The target is a DUF3293 domain-containing protein from Salinivibrio.

Target sequence: MCDPDNQQELWKTYQSIAFHAPQAPDAEAFAILTAFNPRSQPLSEKENQSRNAQLESAMTQQGIRYWPMNGGAPDGSWYEPGFAVAVDKHEAMLLAQQWQQNAIYWVENDSLWLLPVLMDAFTPQSLNVRFSSLFTAATR

Starting minibinder sequence: SEAETRRFLRRQAANLREAEALFEQVRALADEATLRLFRHRVRNSADRLRDKGAGAGHWQRAQFRYGLSRLIGELERELRALRQ

All structures and binding outcomes here are predictions from modeled target–binder complexes, not measurements.

The first candidate carries p.Asn44Leu in binder helix 2, where the asparagine rests against target Pro42 and hydrogen-bonds to its backbone. The edit is predicted to be damaging and is not kept. Leucine meets target Leu43 instead, and several helix 3 contacts slip. Its side chain cannot form hydrogen bonds, and the new nonpolar contact probably does not repay that loss.

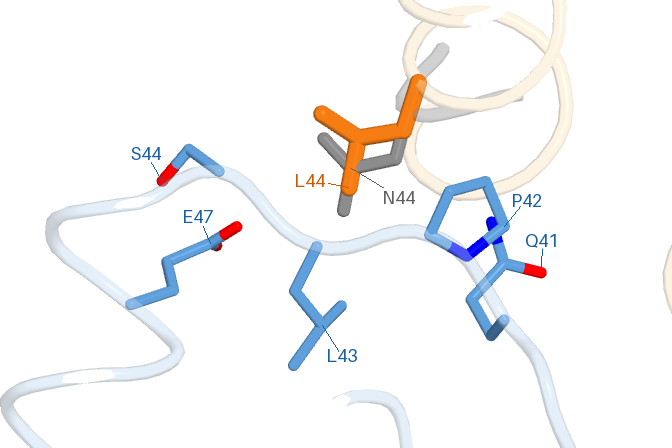
The p.Asn44Leu edit near target Pro42 and Leu43, with the old side chain gray, the new one orange and target residues blue. Dashes in these pictures mark polar contacts in a single prediction; only those that persist from model to model count as bonds in the text.

Next comes p.Ala62Met/p.Glu74Asn in helix 3. Binder Ala62 nestles against target Glu9, Leu10 and Thr13, while binder Glu74 only grazes target Arg39. The pair is computed to be highly unfavorable and is dropped. The binder can no longer be placed reliably on the target. Methionine may be too large for the alanine's space, but the two edits cannot be judged separately.

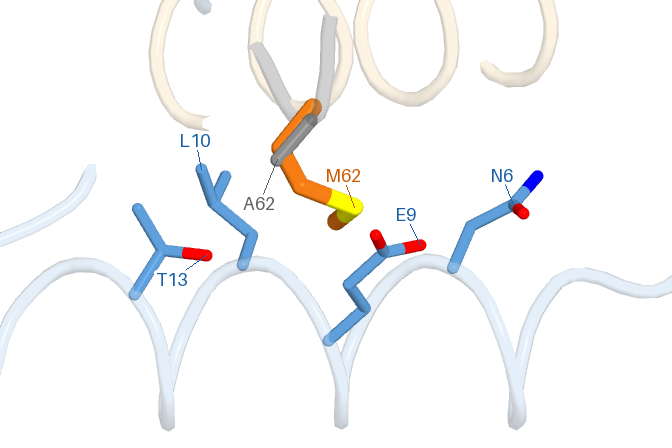
The p.Ala62Met edit, overlaid on the earlier design's pose, beside target Glu9, Leu10 and Thr13.

In helix 3, p.His58Asp replaces a histidine that lies against target Thr13 and hydrogen-bonds to it. The change is predicted to be tolerated, with no clear gain, so histidine stays. Aspartate hardly reaches the threonine, which suggests that this contact contributes little.

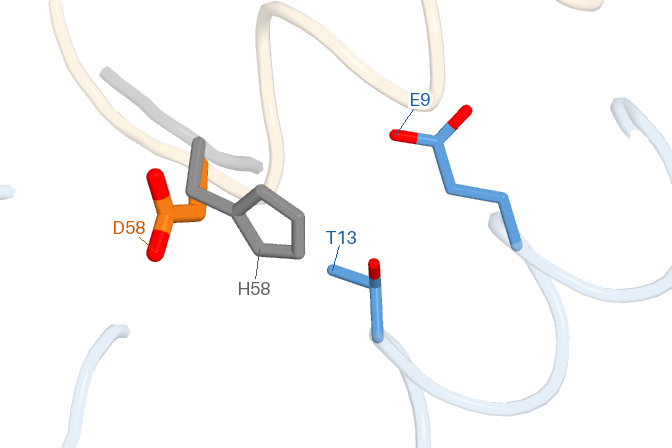
The p.His58Asp edit with target Glu9 and Thr13.

With p.Asn44Val, a branched side chain replaces the asparagine that bonds to the backbone of target Pro42. This candidate is predicted to bind much more weakly and is set aside. It yields no dependable binding geometry. Like leucine, valine lacks the hydrogen-bonding amide, and its poorer fit to a helix may add to the cost.

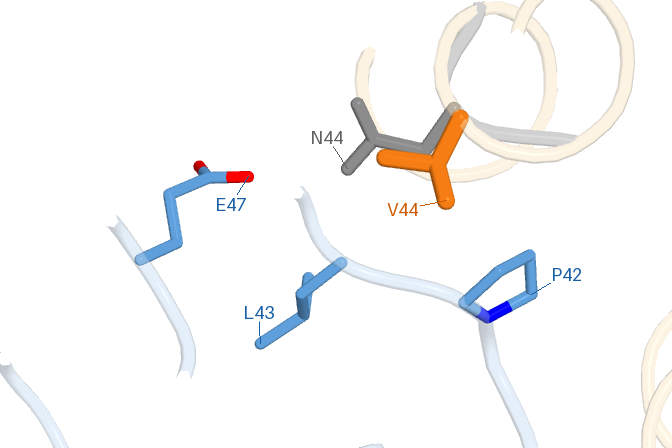
The p.Asn44Val edit, overlaid on the earlier design's pose, near target Pro42, Leu43 and Glu47.

The edit p.Tyr66Val removes a helix 3 ring that lies across target Asn6, Gln7 and Leu10. It is predicted to be severely damaging, and tyrosine is retained. The modeled complex becomes uncertain, plausibly because valine is too short to cover this face of the target's helix.

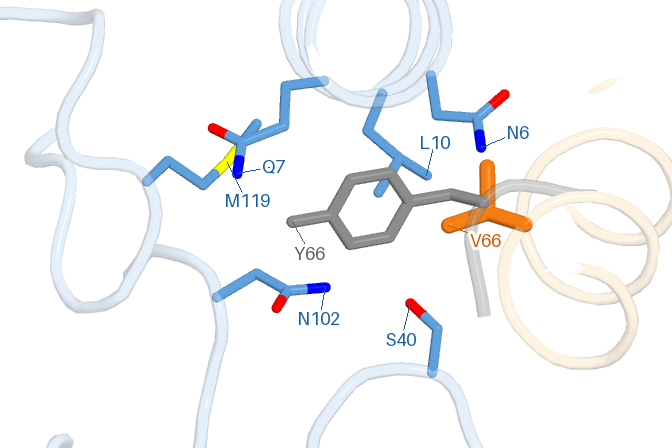
The p.Tyr66Val edit among target Asn6, Gln7, Leu10 and Met119.

Over in helix 1, p.Asn15Tyr alters a residue with no consistent target contact. The result is computed to be unfavorable, leaving the starting sequence as the best design so far. Tyrosine does not engage the target either, yet binder His58 loses target Thr13 and binder Gln63 loses target Ser40. The effect seems indirect, and the contacts do not reveal its cause.

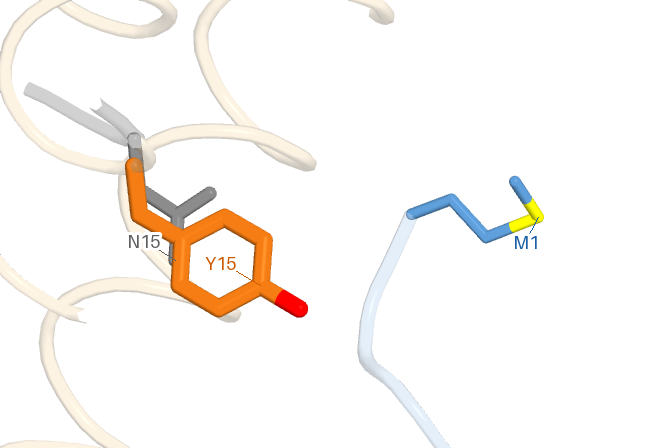
The p.Asn15Tyr edit shown with target Met1.

In helix 3, p.Arg70Val replaces an arginine that hydrogen-bonds to target Asn102 and presses against the similarly charged target Arg39. The candidate is predicted to bind more tightly and becomes the best design so far. Valine merely brushes target Gln41, so the gain probably comes from relieving repulsion between positive charges. A residue can make a hydrogen bond and still cost more than it contributes.

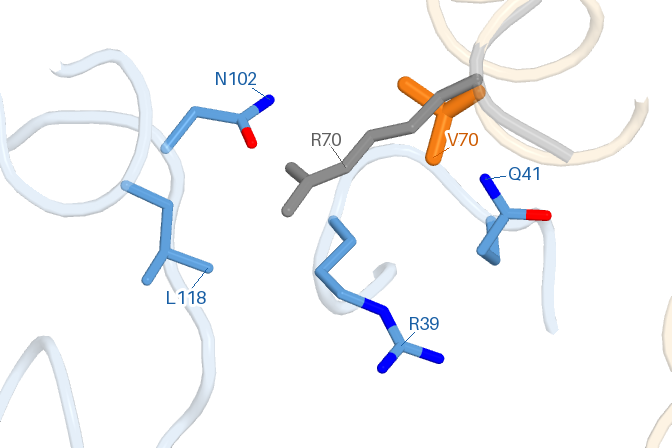
The p.Arg70Val edit near target Arg39, Gln41 and Asn102.

On that background, p.Arg41Lys changes a helix 2 arginine whose charge also lies near target Arg39. This edit is predicted to be advantageous and is carried forward. The lysine leans on target Gln41 and hydrogen-bonds to it. Binder Glu74 also bonds to that glutamine and binder Val70 meets target Arg39, although binder Gln63, Tyr66 and Gly67 give up contacts with the same loop. Since lysine is still positive, the likely benefit lies in its slimmer tip and where it places the charge.

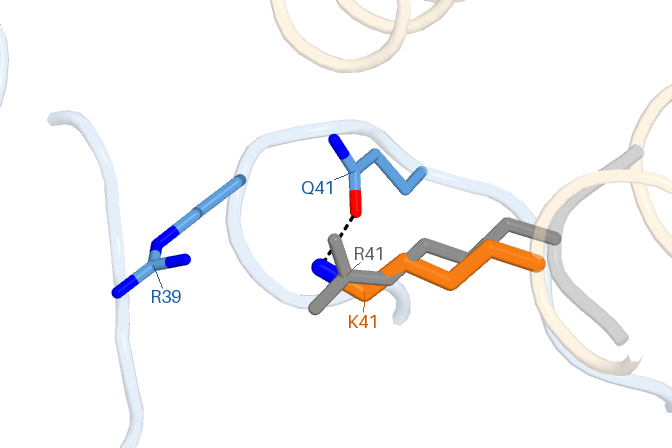
The binder's p.Arg41Lys edit beside target Arg39 and Gln41.

A charge reversal, p.Glu76Arg, affects a helix 3 residue in faint contact with target Met1. It is computed to be neutral and is not adopted. Arginine finds no lasting partner on the target, as might be expected at the fringe of an interface.

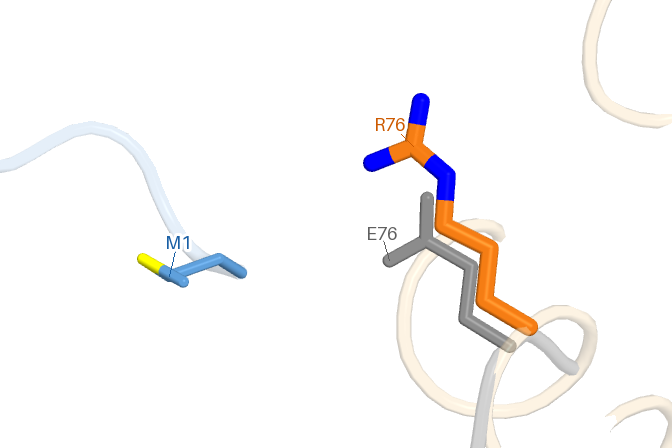
The p.Glu76Arg edit with target Met1.

The edit p.Gln60Tyr puts a ring in helix 3 where glutamine rests on target Trp78. Predicted binding is essentially unchanged, so glutamine remains. Tyrosine touches the same tryptophan, while elsewhere binder Arg48 gains a hydrogen bond to target Asn37 and binder Arg65 loses one to target Asn6. Pairing aromatic rings apparently adds little here.

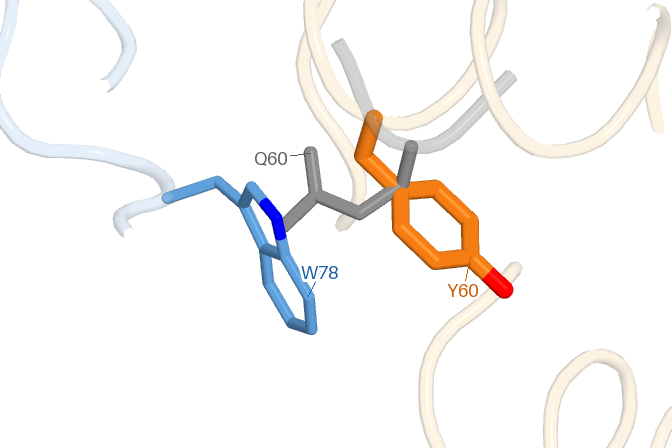
The p.Gln60Tyr edit next to target Trp78.

In p.Lys41Arg/p.Gly73Ala, the binder lysine bonded to target Gln41 reverts to arginine, and a helix 3 glycine that skims target Met1 gains a methyl group. The candidate is predicted to bind more weakly, and neither edit is kept. Arginine scarcely reaches the glutamine, alanine still only skims the methionine, and the contacts that binder Val70 and Glu74 gained alongside lysine disappear. This mirrors the earlier arginine–lysine comparison and points to the reversion, though alanine may contribute.

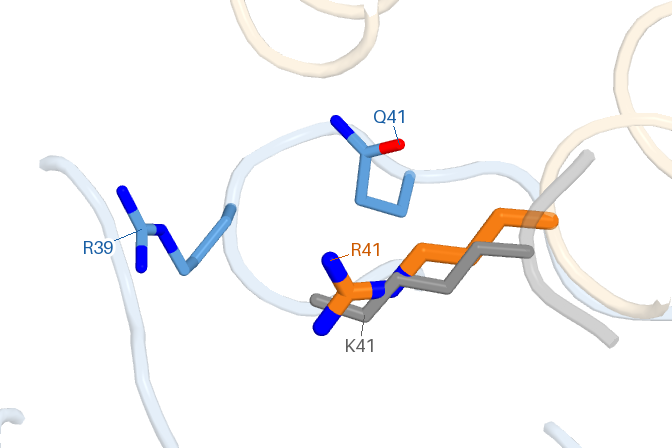
The binder's p.Lys41Arg edit beside target Arg39 and Gln41.

Neighbors in helix 3 change together in p.Arg65Thr/p.Tyr66Ala. The arginine forms a salt bridge with target Glu9 and a hydrogen bond with target Asn6, while the tyrosine now contacts target Cys2, Asn6, Gln7, Leu10 and Met119. The combination is computed to be strongly unfavorable and is discarded. No trustworthy arrangement of the complex emerges. Losing the ring could be enough, given the result of p.Tyr66Val, so the arginine's own importance remains unknown.

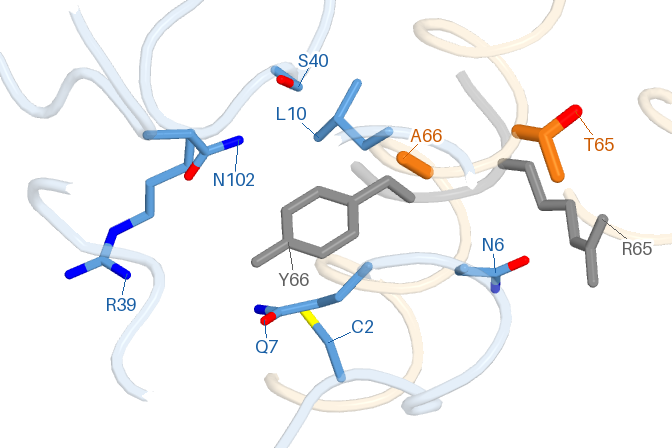
The p.Arg65Thr/p.Tyr66Ala edits near target Cys2, Asn6, Gln7 and Leu10.

In helix 2, p.His40Lys replaces a histidine hydrogen-bonded to target Glu47. The edit is predicted to be tolerated, and the best design so far stays as it is. Lysine makes a salt bridge with the same glutamate. The cost of dehydrating charges and ordering a flexible chain may cancel the added attraction.

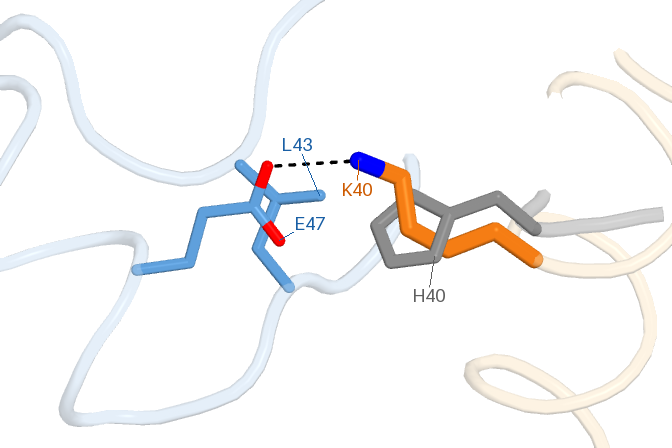
The p.His40Lys edit with target Leu43 and Glu47.

The edit p.Trp59Arg exchanges a helix 3 tryptophan that sits among target Thr13, Tyr14, Ile17, Ala73 and Trp78 and bonds to the backbone of target Ser16. Computed binding hardly moves, and tryptophan is retained. Arginine still lies against target Thr13, Tyr14 and Trp78, and it hydrogen-bonds to the threonine's backbone. Its long chain and flat end probably stand in for much of the ring.

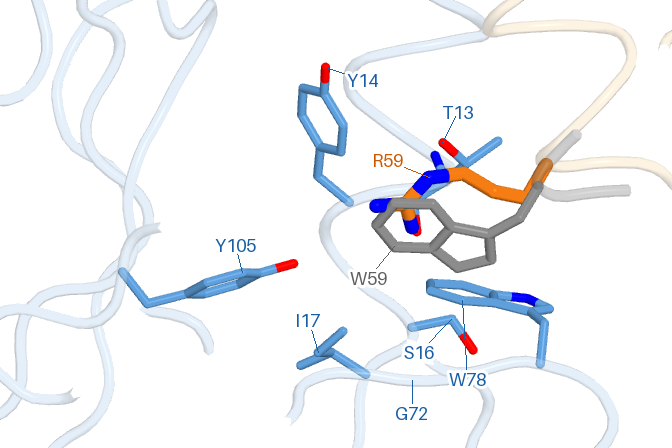
The p.Trp59Arg edit among target Thr13, Tyr14, Ile17 and Trp78.

The pair p.Arg48Asn/p.Gly67Met spans helices 2 and 3. The arginine rests on target Pro42 and bonds to the backbone of target Leu43, and the glycine lightly touches target Arg39, Ser40 and Gln41. Together the edits are predicted to be very damaging, and both are left behind. The binder's position becomes unresolved. Methionine may crowd a loop that glycine lets come close, though shortening the arginine could also matter.

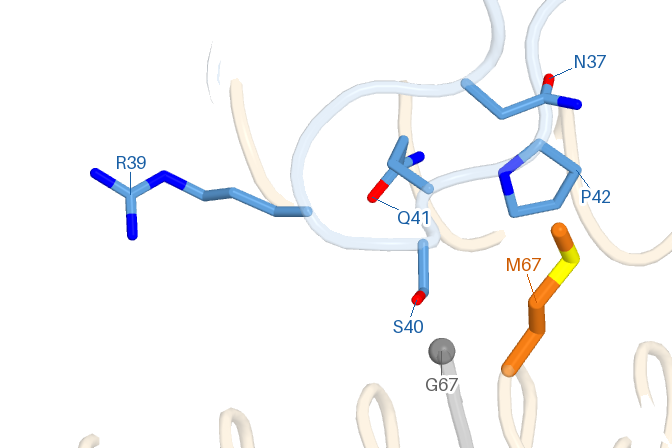
The p.Gly67Met edit facing target Arg39, Ser40 and Gln41.

With p.Ser45Tyr, a large ring replaces a helix 2 serine in slight contact with target Pro42. This candidate is predicted to bind far more weakly and is not taken further. Tyrosine does lie against target Gln41 and Pro42, so the contacts alone do not explain the drop. Its bulk may hinder the seating of that loop.

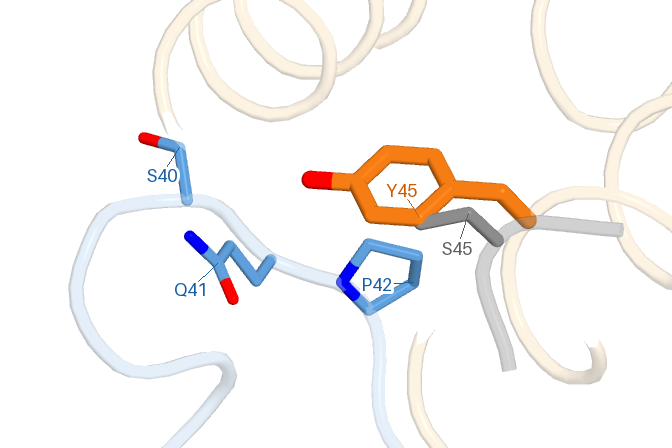
The p.Ser45Tyr edit by target Ser40, Gln41 and Pro42.

The edit p.Glu76Lys returns to the helix 3 glutamate that just reaches target Met1. It is predicted to be tolerated without benefit, so glutamate stays. Like arginine, lysine makes no persistent target contact, suggesting that charge matters little here.

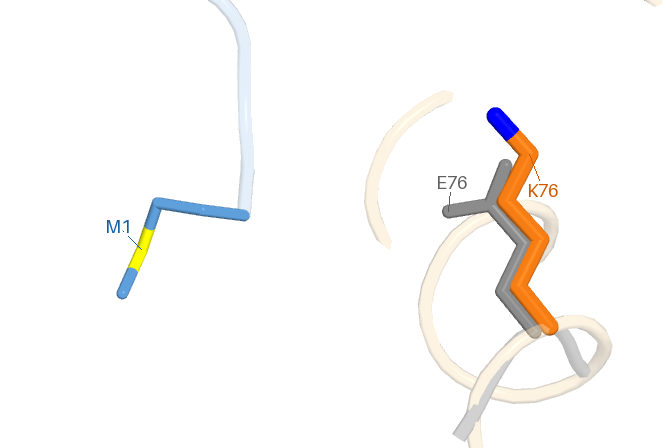
The p.Glu76Lys edit with target Met1.

In p.Arg48Trp/p.Gly57Pro, tryptophan replaces the helix 2 arginine that contacts target Pro42 and Leu43, and proline replaces a loop glycine with no stable target partner. The pair is computed to be favorable, and both edits are kept. Tryptophan rests on target Pro42, and the new proline meets target Ser77 and Trp78. The backbone of binder Gly67 regains a hydrogen bond to target Gln41, while binder Asn44 lets go of target Pro42. Aromatic rings pack well against proline, and a stiffer binder loop may help position helix 3, but neither edit can be credited alone.

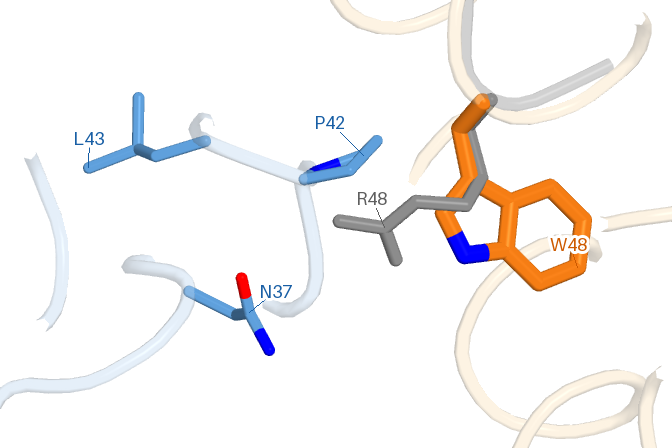
The p.Arg48Trp edit near target Asn37, Pro42 and Leu43.

The best design overall carries p.Arg41Lys/p.Arg48Trp/p.Gly57Pro/p.Arg70Val and is predicted to bind far more tightly than the start, with a confidently modeled interface.

Its sequence: SEAETRRFLRRQAANLREAEALFEQVRALADEATLRLFRHKVRNSADWLRDKGAGAPHWQRAQFRYGLSVLIGELERELRALRQ

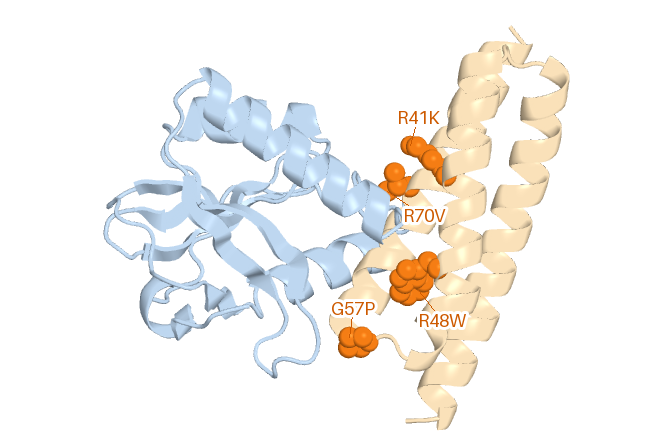
The whole final complex, with the target pale blue, the binder pale orange and side chains that differ from the start as orange spheres.

Against this target, the predictions favor a large aromatic side chain at binder position 66, where tyrosine covers target Asn6, Gln7 and Leu10. Beside it, binder Ala62 fits closely against the same helix and binder Arg65 pairs with target Glu9. Both seem worth preserving, although neither is changed alone.

Along the target loop from Arg39 to Leu43, the predictions favor neutral valine over arginine at binder position 70, and lysine over arginine at binder position 41, with binder Glu74 supplying an opposite charge for target Arg39. They also favor binder Trp48 and Pro57 as a pair, resting on target Pro42 and Trp78 respectively. Binder position 59 makes broad contact with either tryptophan or arginine, and binder positions 40, 58, 60 and 76 accept the replacements tried.

The predictions argue against shrinking binder Tyr66, placing arginine next to target Arg39, or putting tyrosine at binder position 15 or 45. Nonpolar replacements for binder Asn44 are disfavored too, at least while it bonds to target Pro42. On the less direct evidence of paired edits, binder positions 62 and 67 are best left small.